# Fitting a nanobody to an acidic set of strands

How does a protein grip a surface that water already suits? Our site, on a DUF177 domain-containing protein from Balneolaceae, consists of strands in which glutamates and aspartates mingle with neutral polar and hydrophobic residues. A binder must make up for the water it displaces from them.

Target: MFRFKIFELAEEQSEKSIELEAEDLDLGEQVTFKGGVLHIDFYRNPRFIRSQFEIDVTVELICDRSLDAFDHNVNQQYEVIFKLDDVEESANENGAVRNIDHASQQIDLEQDVRDTILLNLPTKKLHPRFLDEDGNPKEILNEQFGDIPEDDEEQIDPRWEKLKKLKD

Starting nanobody: QLQLVESGGGLVQPGGSLRLSCAASGFNIRALGMAWVRQPHGKGLEYIATIRGDGSNTYYSDSVKGRFTISRDNAKNTLYLQMNSLKPEDTAMYYCARLPLFNKTQIAYKGQGTQVTVSS

A model of the two together, with the target as the first chain:
Amino acid sequence: MFRFKIFELAEEQSEKSIELEAEDLDLGEQVTFKGGVLHIDFYRNPRFIRSQFEIDVTVELICDRSLDAFDHNVNQQYEVIFKLDDVEESANENGAVRNIDHASQQIDLEQDVRDTILLNLPTKKLHPRFLDEDGNPKEILNEQFGDIPEDDEEQIDPRWEKLKKLKD
Amino acid sequence: QLQLVESGGGLVQPGGSLRLSCAASGFNIRALGMAWVRQPHGKGLEYIATIRGDGSNTYYSDSVKGRFTISRDNAKNTLYLQMNSLKPEDTAMYYCARLPLFNKTQIAYKGQGTQVTVSS
């Protein structure tokens, strides 16, 4: 599905648009792919194929705080240049250079699409209910001292303000 | 197989309004930059409005700013142009266009157009 036979790509500019279903990618145990769209602008000449793509996809994440599942959108662009005469492959945040599959005469974008999704997930995965309007974690005043301490610290009396001074 | 089909053009008096539609088929416009361009008779193409795939960023040429509004409905795979306060100089063939992902100075694909004529 992310593979394209070179002879099927028009010379010079061409475009491809693909609707992705949940089963089209496996992103591992902590991230479930839910599908979306993949748009690709190709440029082809005798020396290389430039593949510029944009994804607009949904993944299901597990909240780090509540362990509830929630949906998260990833909208990102990336560029992969496929060389017909092999070179040293490379990749960075701006793009990648890859060699074609000479045996099948294909290019394959699957790894680059997967990487584009995974590298653009939030570092801390919080359900939207824990975020303010700007996407920052909400300040929870009563979280200072809940009923159960997570790190085996001594429980602080519900009259929190006076006991905070003692921290003991 | 990829198609953009414009509609909603016609004859309208100065000061009037029209709403153009552009139905896309064979591809999903979601996440794509889209544009309206126009071509007055005997002249070149003029970019008049653009919109990003999420609808968040719009751009208008000075000739239409404040009078025209570009919008999209991704669920219907359709782009719109609301044209208000129309003037005779707005008379042109209007085209819906798909913009390239990286180089927005070129049109990747455009439709066949719909004629708008503004006259008494």

Every structure and effect on binding here comes from computation, not measurement. Numbering runs sequentially along each chain, without an antibody scheme. Each step makes one swap in the reference, the best design so far.

## Step 1: leucine 101 to isoleucine

Problem: What does swapping binder leucine 101 to isoleucine, in the CDR3 loop, do to predicted affinity?

Solution: It raises it greatly, and this variant becomes the reference. Leu101 lies against target His39, Ile40, Asp41, Phe53 and Glu54, with backbone hydrogen bonds to Asp41 and Gln77. Isoleucine keeps all of these and also nestles against Gln77. Branching nearer the backbone probably fits these strands better.

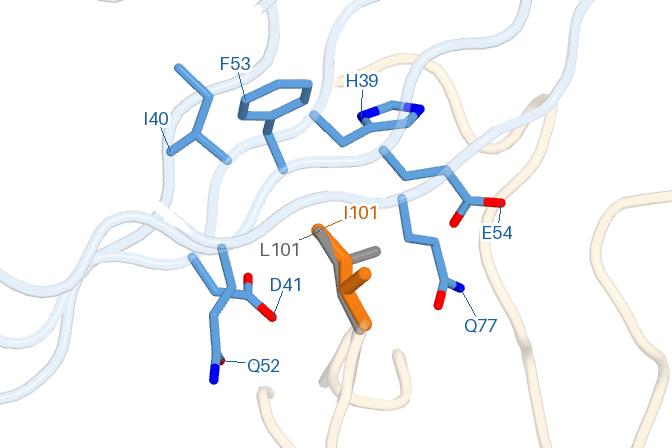
Leucine 101 (gray) to isoleucine (orange), with target residues including His39, Asp41, Phe53 and Gln77 in blue. Dashes in these pictures mark polar contacts in a single prediction; only those that persist from model to model count as bonds in the text.

## Step 2: asparagine 28 to aspartate

Problem: Is predicted binding lower or higher after swapping binder asparagine 28 to aspartate, in CDR1?

Solution: Far lower, so the reference stands. Asn28 hydrogen-bonds to target Glu19, touches Val37 and makes a backbone hydrogen bond to His39. The variant has no reliable placement. Aspartate plausibly replaces a hydrogen-bond donor with a charge that repels Glu19.

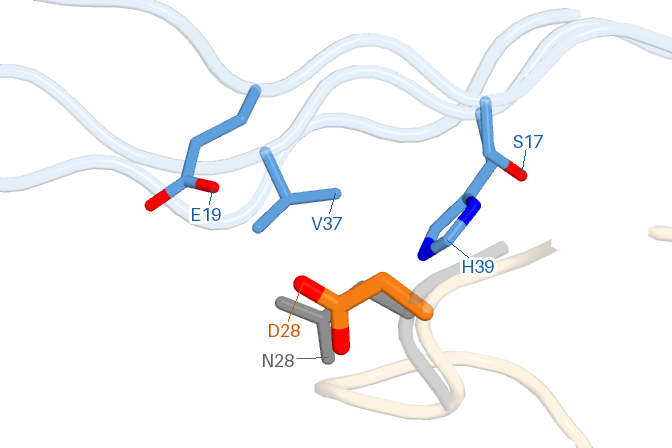
Asparagine 28 to aspartate, with target Ser17, Glu19, Val37 and His39.

## Step 3: phenylalanine 102 to asparagine

Problem: Binder phenylalanine 102 to asparagine, in CDR3: gain, loss or wash?

Solution: A large predicted loss, and Phe102 stays. Its ring rests on target Gln52, Gln77, Tyr78 and Glu79, whereas with asparagine the binding geometry is uncertain. A small amide presumably cannot cover so broad a patch.

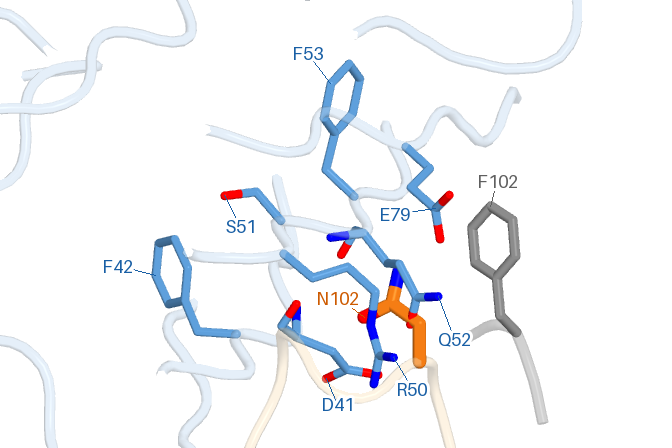
Phenylalanine 102 to asparagine, overlaid on the earlier design's pose, with target residues including Gln52, Phe53 and Glu79.

## Step 4: alanine 31 to aspartate

Problem: Is binder alanine 31 to aspartate, in CDR1, a gain-of-affinity swap?

Solution: No, predicted affinity falls sharply, and the reference holds. Ala31 touches target Asp56. The variant yields no trustworthy complex, probably because one carboxylate would sit beside another.

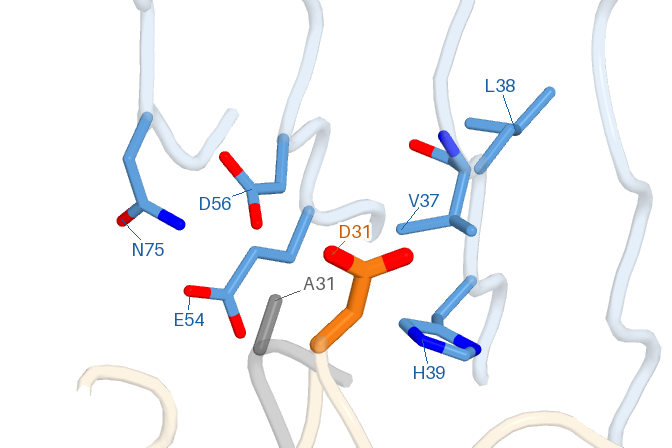
Alanine 31 to aspartate, overlaid on the earlier design's pose, with target residues including Val37, Glu54 and Asp56.

## Step 5: asparagine 28 to isoleucine

Problem: Explain whether swapping binder asparagine 28 to isoleucine gains or loses affinity relative to the reference.

Solution: It gains predicted affinity and is carried forward. Asparagine's hydrogen bonds to target Glu19 and His39 disappear, but isoleucine spreads across Ser17, Glu19, Val37 and His39. Binder Arg98 also comes to rest on target Glu15. Broader packing seems to outweigh hydrogen bonds that water can replace.

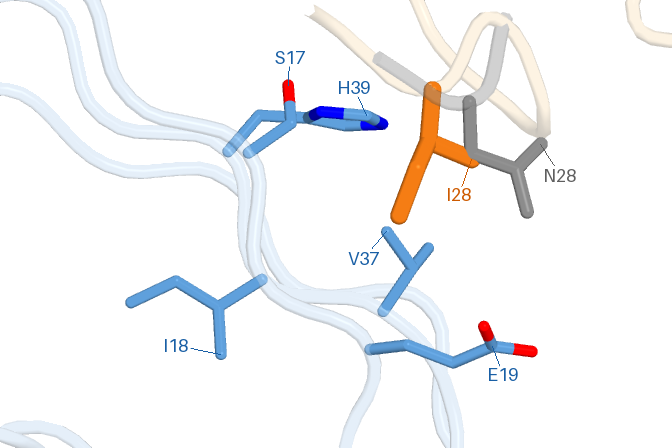
Asparagine 28 to isoleucine, with target Ser17, Ile18, Glu19, Val37 and His39.

## Step 6: leucine 32 to asparagine

Problem: Does swapping leucine 32 to asparagine, in CDR1, make the binder a weaker or stronger partner?

Solution: Much weaker, the prediction says, so Leu32 remains. Leucine leans on target His39, while the variant cannot be placed with confidence. The histidine ring may need hydrophobic cover that a polar amide supplies poorly.

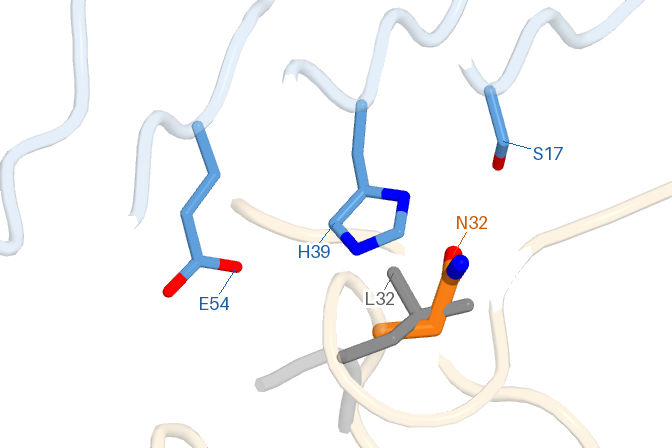
Leucine 32 to asparagine, overlaid on the earlier design's pose, with target Ser17, His39 and Glu54.

## Step 7: isoleucine 28 to histidine

Problem: What does swapping binder isoleucine 28 to histidine do to affinity?

Solution: It reduces computed affinity, and Ile28 is kept. Histidine hydrogen-bonds to target Glu19 and still touches Val37, but gives up isoleucine's packing against Ser17, Glu19 and His39. A new contact between binder Tyr109 and target Glu15 does not make up the difference. Again, nonpolar coverage appears more useful here than a polar bond.

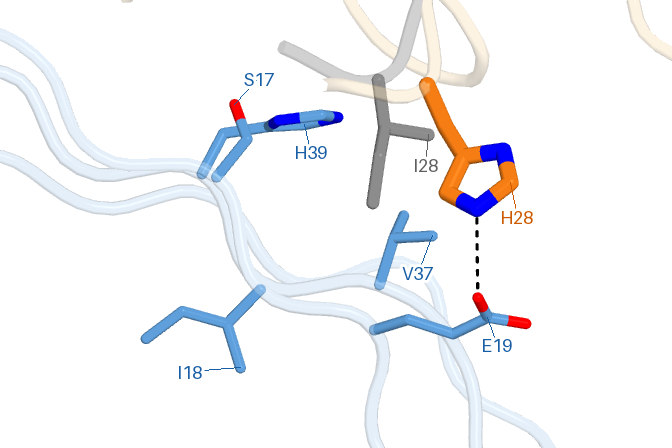
Isoleucine 28 to histidine, with target Ser17, Ile18, Glu19, Val37 and His39.

## Step 8: isoleucine 101 to tyrosine

Problem: Is modelled binding lower or higher after swapping binder isoleucine 101 to tyrosine?

Solution: Far lower, leaving the reference unchanged. Ile101 fits among target His39, Ile40, Asp41, Phe53, Glu54 and Gln77. Tyrosine gives no dependable arrangement. Its long ring may crowd this space and disrupt the backbone hydrogen bonds to Asp41 and Gln77.

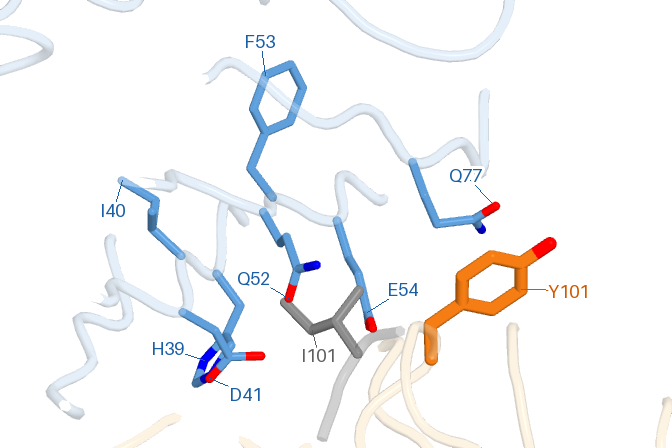
Isoleucine 101 to tyrosine, with target residues including His39, Asp41, Phe53 and Gln77.

## Step 9: isoleucine 101 to valine

Problem: A quick check on binder isoleucine 101 to valine: gain, loss or wash?

Solution: A predicted loss, so Ile101 stays. Valine preserves the backbone hydrogen bonds and most of the packing but no longer reaches target Ile40. Elsewhere, binder Ile28 leaves target His39, and binder Arg52 gains a salt bridge to target Glu54. Valine has the same branching with one carbon fewer, so it probably underfills the space.

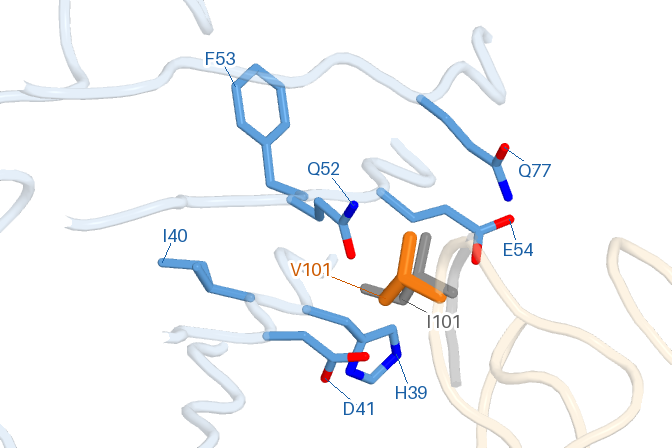
Isoleucine 101 to valine, with target residues including Ile40, Asp41, Glu54 and Gln77.

## Step 10: alanine 31 to proline

Problem: Is binder alanine 31 to proline a gain-of-affinity swap?

Solution: Yes, predicted affinity improves, giving a new reference. Where alanine touches target Asp56, proline meets Val37 and Glu54.

Other binder residues adjust. Ile28 gains a backbone hydrogen bond to target Ser17, Arg30 settles against Asp56, and Arg98 trades packing on Glu15 for a salt bridge to it. Target His39 loses its contact with Ile28 and its backbone hydrogen bond with Arg30. Proline may help by adding nonpolar surface and stiffening the loop, though its direct and indirect effects cannot be separated.

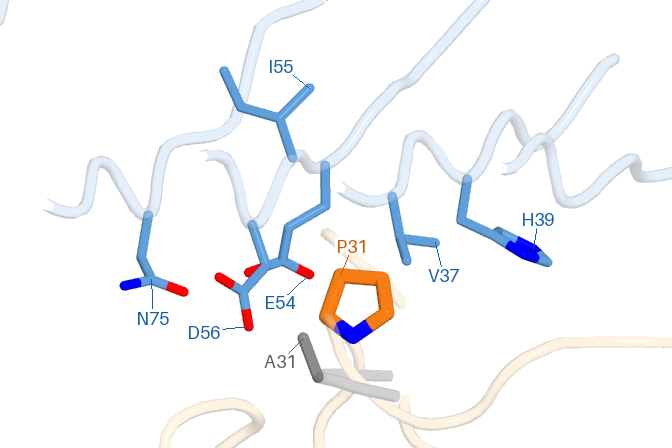
Alanine 31 to proline, with target residues including Val37, His39, Glu54 and Asp56.

## Step 11: lysine 104 to histidine

Problem: Explain whether swapping binder lysine 104 to histidine, in CDR3, gains or loses affinity.

Solution: Neither; computed affinity is about the same, and the reference keeps Lys104. Lysine forms a salt bridge with target Glu54, whereas histidine makes no lasting contact. The bridge seems to add little, perhaps because water serves both charges nearly as well.

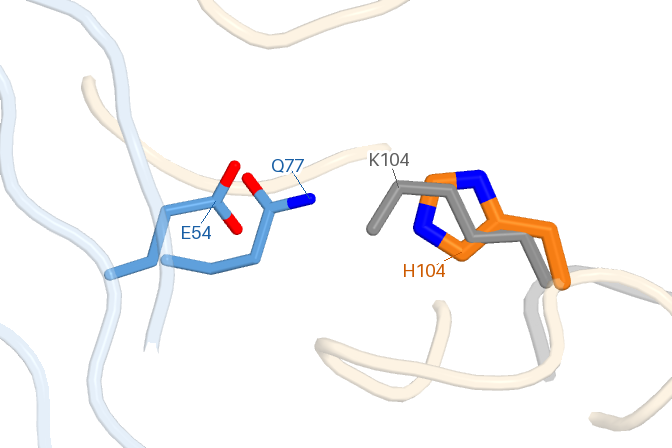
Lysine 104 to histidine, with target Glu54 and Gln77.

## Step 12: arginine 98 to tyrosine

Problem: Is the binder a weaker or stronger partner after swapping arginine 98 to tyrosine, at the base of CDR3?

Solution: Far weaker, by prediction, so Arg98 remains. Arginine forms salt bridges with target Glu15 and Asp41 and hydrogen-bonds to His39. With tyrosine, no convincing complex emerges. A neutral, rigid ring presumably cannot sustain that charged network.

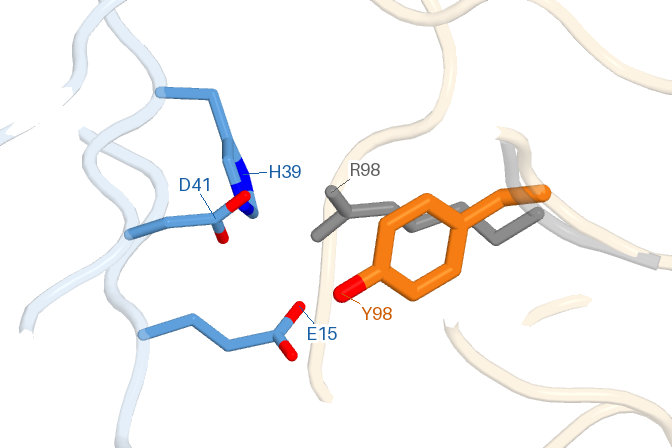
Arginine 98 to tyrosine, overlaid on the earlier design's pose, with target Glu15, His39 and Asp41.

## Step 13: arginine 52 to isoleucine

Problem: What does swapping binder arginine 52 to isoleucine, in CDR2, do to predicted affinity?

Solution: It leaves it essentially alone, and the reference stands. Neither side chain touches the target consistently, which probably explains the indifference.

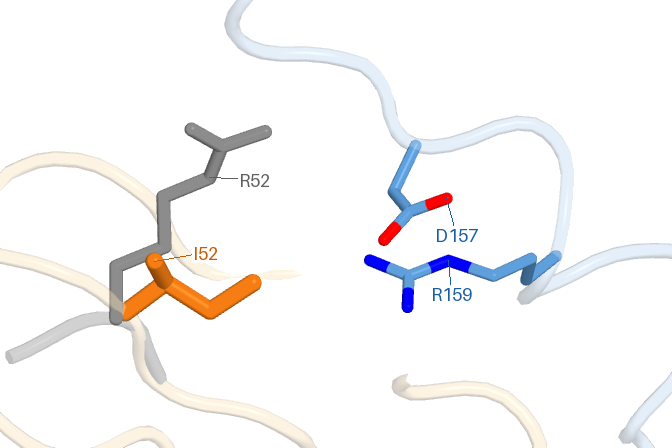
Arginine 52 to isoleucine, with the old binder overlaid on the new pose and target Asp157 and Arg159 drawn.

## Step 14: phenylalanine 102 to glutamine

Problem: Is expected binding lower or higher after swapping binder phenylalanine 102 to glutamine?

Solution: Much lower, and Phe102 is retained. The ring covers target Gln52, Gln77, Tyr78 and Glu79, while the variant's placement is unresolved. Glutamine is longer than asparagine yet also fares badly, suggesting that a broad hydrophobic face matters more than reach.

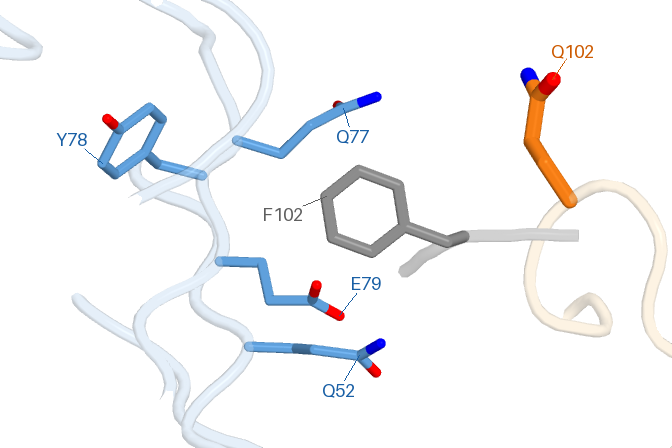
Phenylalanine 102 to glutamine, overlaid on the earlier design's pose, with target Gln52, Gln77, Tyr78 and Glu79.

## Step 15: isoleucine 28 to phenylalanine

Problem: Binder isoleucine 28 to phenylalanine: gain, loss or wash?

Solution: A predicted wash, so Ile28 stays. Both residues lie on target Ser17, Glu19 and Val37 and make the backbone hydrogen bond to Ser17. Binder Ile101 loses touch with target Gln52 at no evident cost. Position 28 apparently accepts hydrophobic side chains of different shapes.

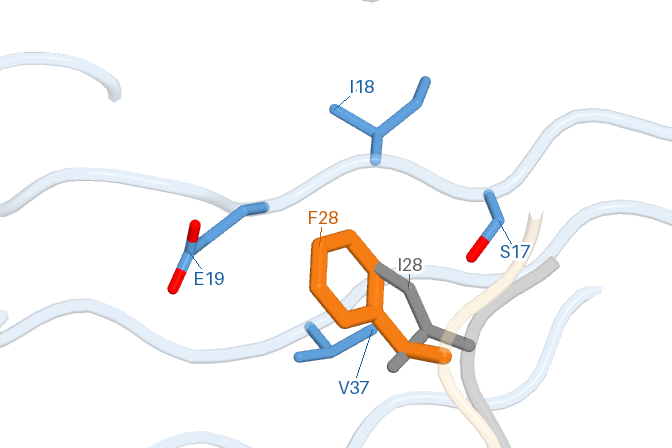
Isoleucine 28 to phenylalanine, with target Ser17, Ile18, Glu19 and Val37.

## Step 16: arginine 30 to glycine

Problem: Is binder arginine 30 to glycine, in CDR1, a gain-of-affinity swap?

Solution: No, modelled affinity drops steeply, and Arg30 is kept. Arginine lies along target Val37 and Asp56, pairing with the charge of Asp56 and hydrogen-bonding to its backbone. Glycine only grazes Asp56, and binder Ile101 parts from target Gln52. Losing arginine's interactions is the likely cause, perhaps compounded by a floppier loop.

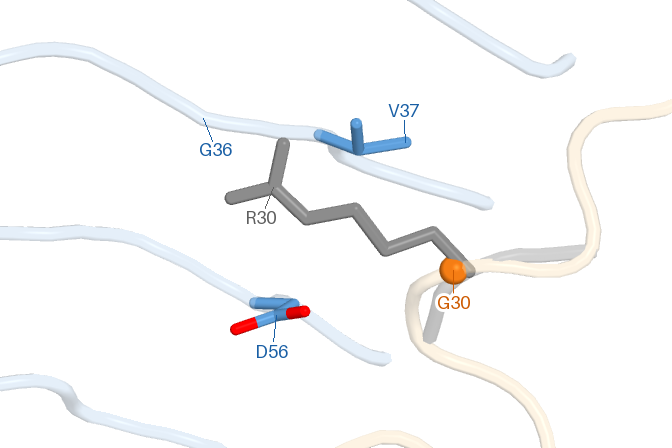
Arginine 30 to glycine, with target Gly36, Val37 and Asp56.

## What this target wants

The best design comes from step 10 and combines leucine 101 to isoleucine, asparagine 28 to isoleucine and alanine 31 to proline. Its interface is confidently modelled, and it is predicted to bind far better than the start.

Best design: QLQLVESGGGLVQPGGSLRLSCAASGFIIRPLGMAWVRQPHGKGLEYIATIRGDGSNTYYSDSVKGRFTISRDNAKNTLYLQMNSLKPEDTAMYYCARLPIFNKTQIAYKGQGTQVTVSS

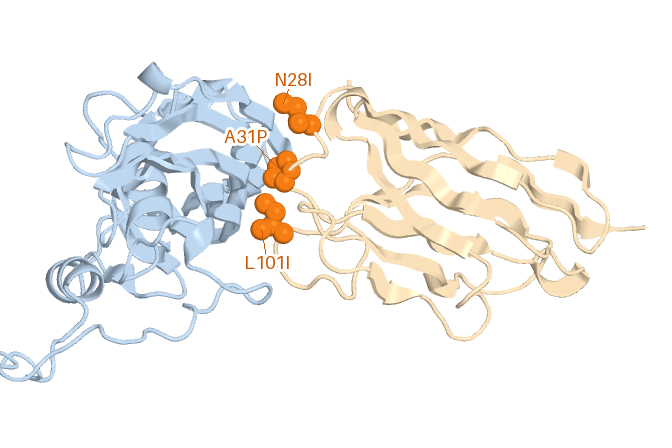
The whole final complex, with the target pale blue, the binder pale orange and side chains that differ from the start as orange spheres.

The predictions favor hydrophobic coverage from CDR1 and CDR3, supported by well-placed positive charges. Binder position 101 is particular about shape, preferring isoleucine to leucine, valine or tyrosine. Position 28 takes isoleucine or phenylalanine, 31 favors proline, and Leu32 and Phe102 far outperform the amides tried in their place. Arg30 pairs with target Asp56, and Arg98 with target Glu15 and Asp41, while the charges on binder Arg52 and Lys104 each appear dispensable.

The same predictions argue against aspartate at binder positions 28 or 31, polar amides at 32 or 102, a bulky ring at 101, and removing the arginine at 30 or 98.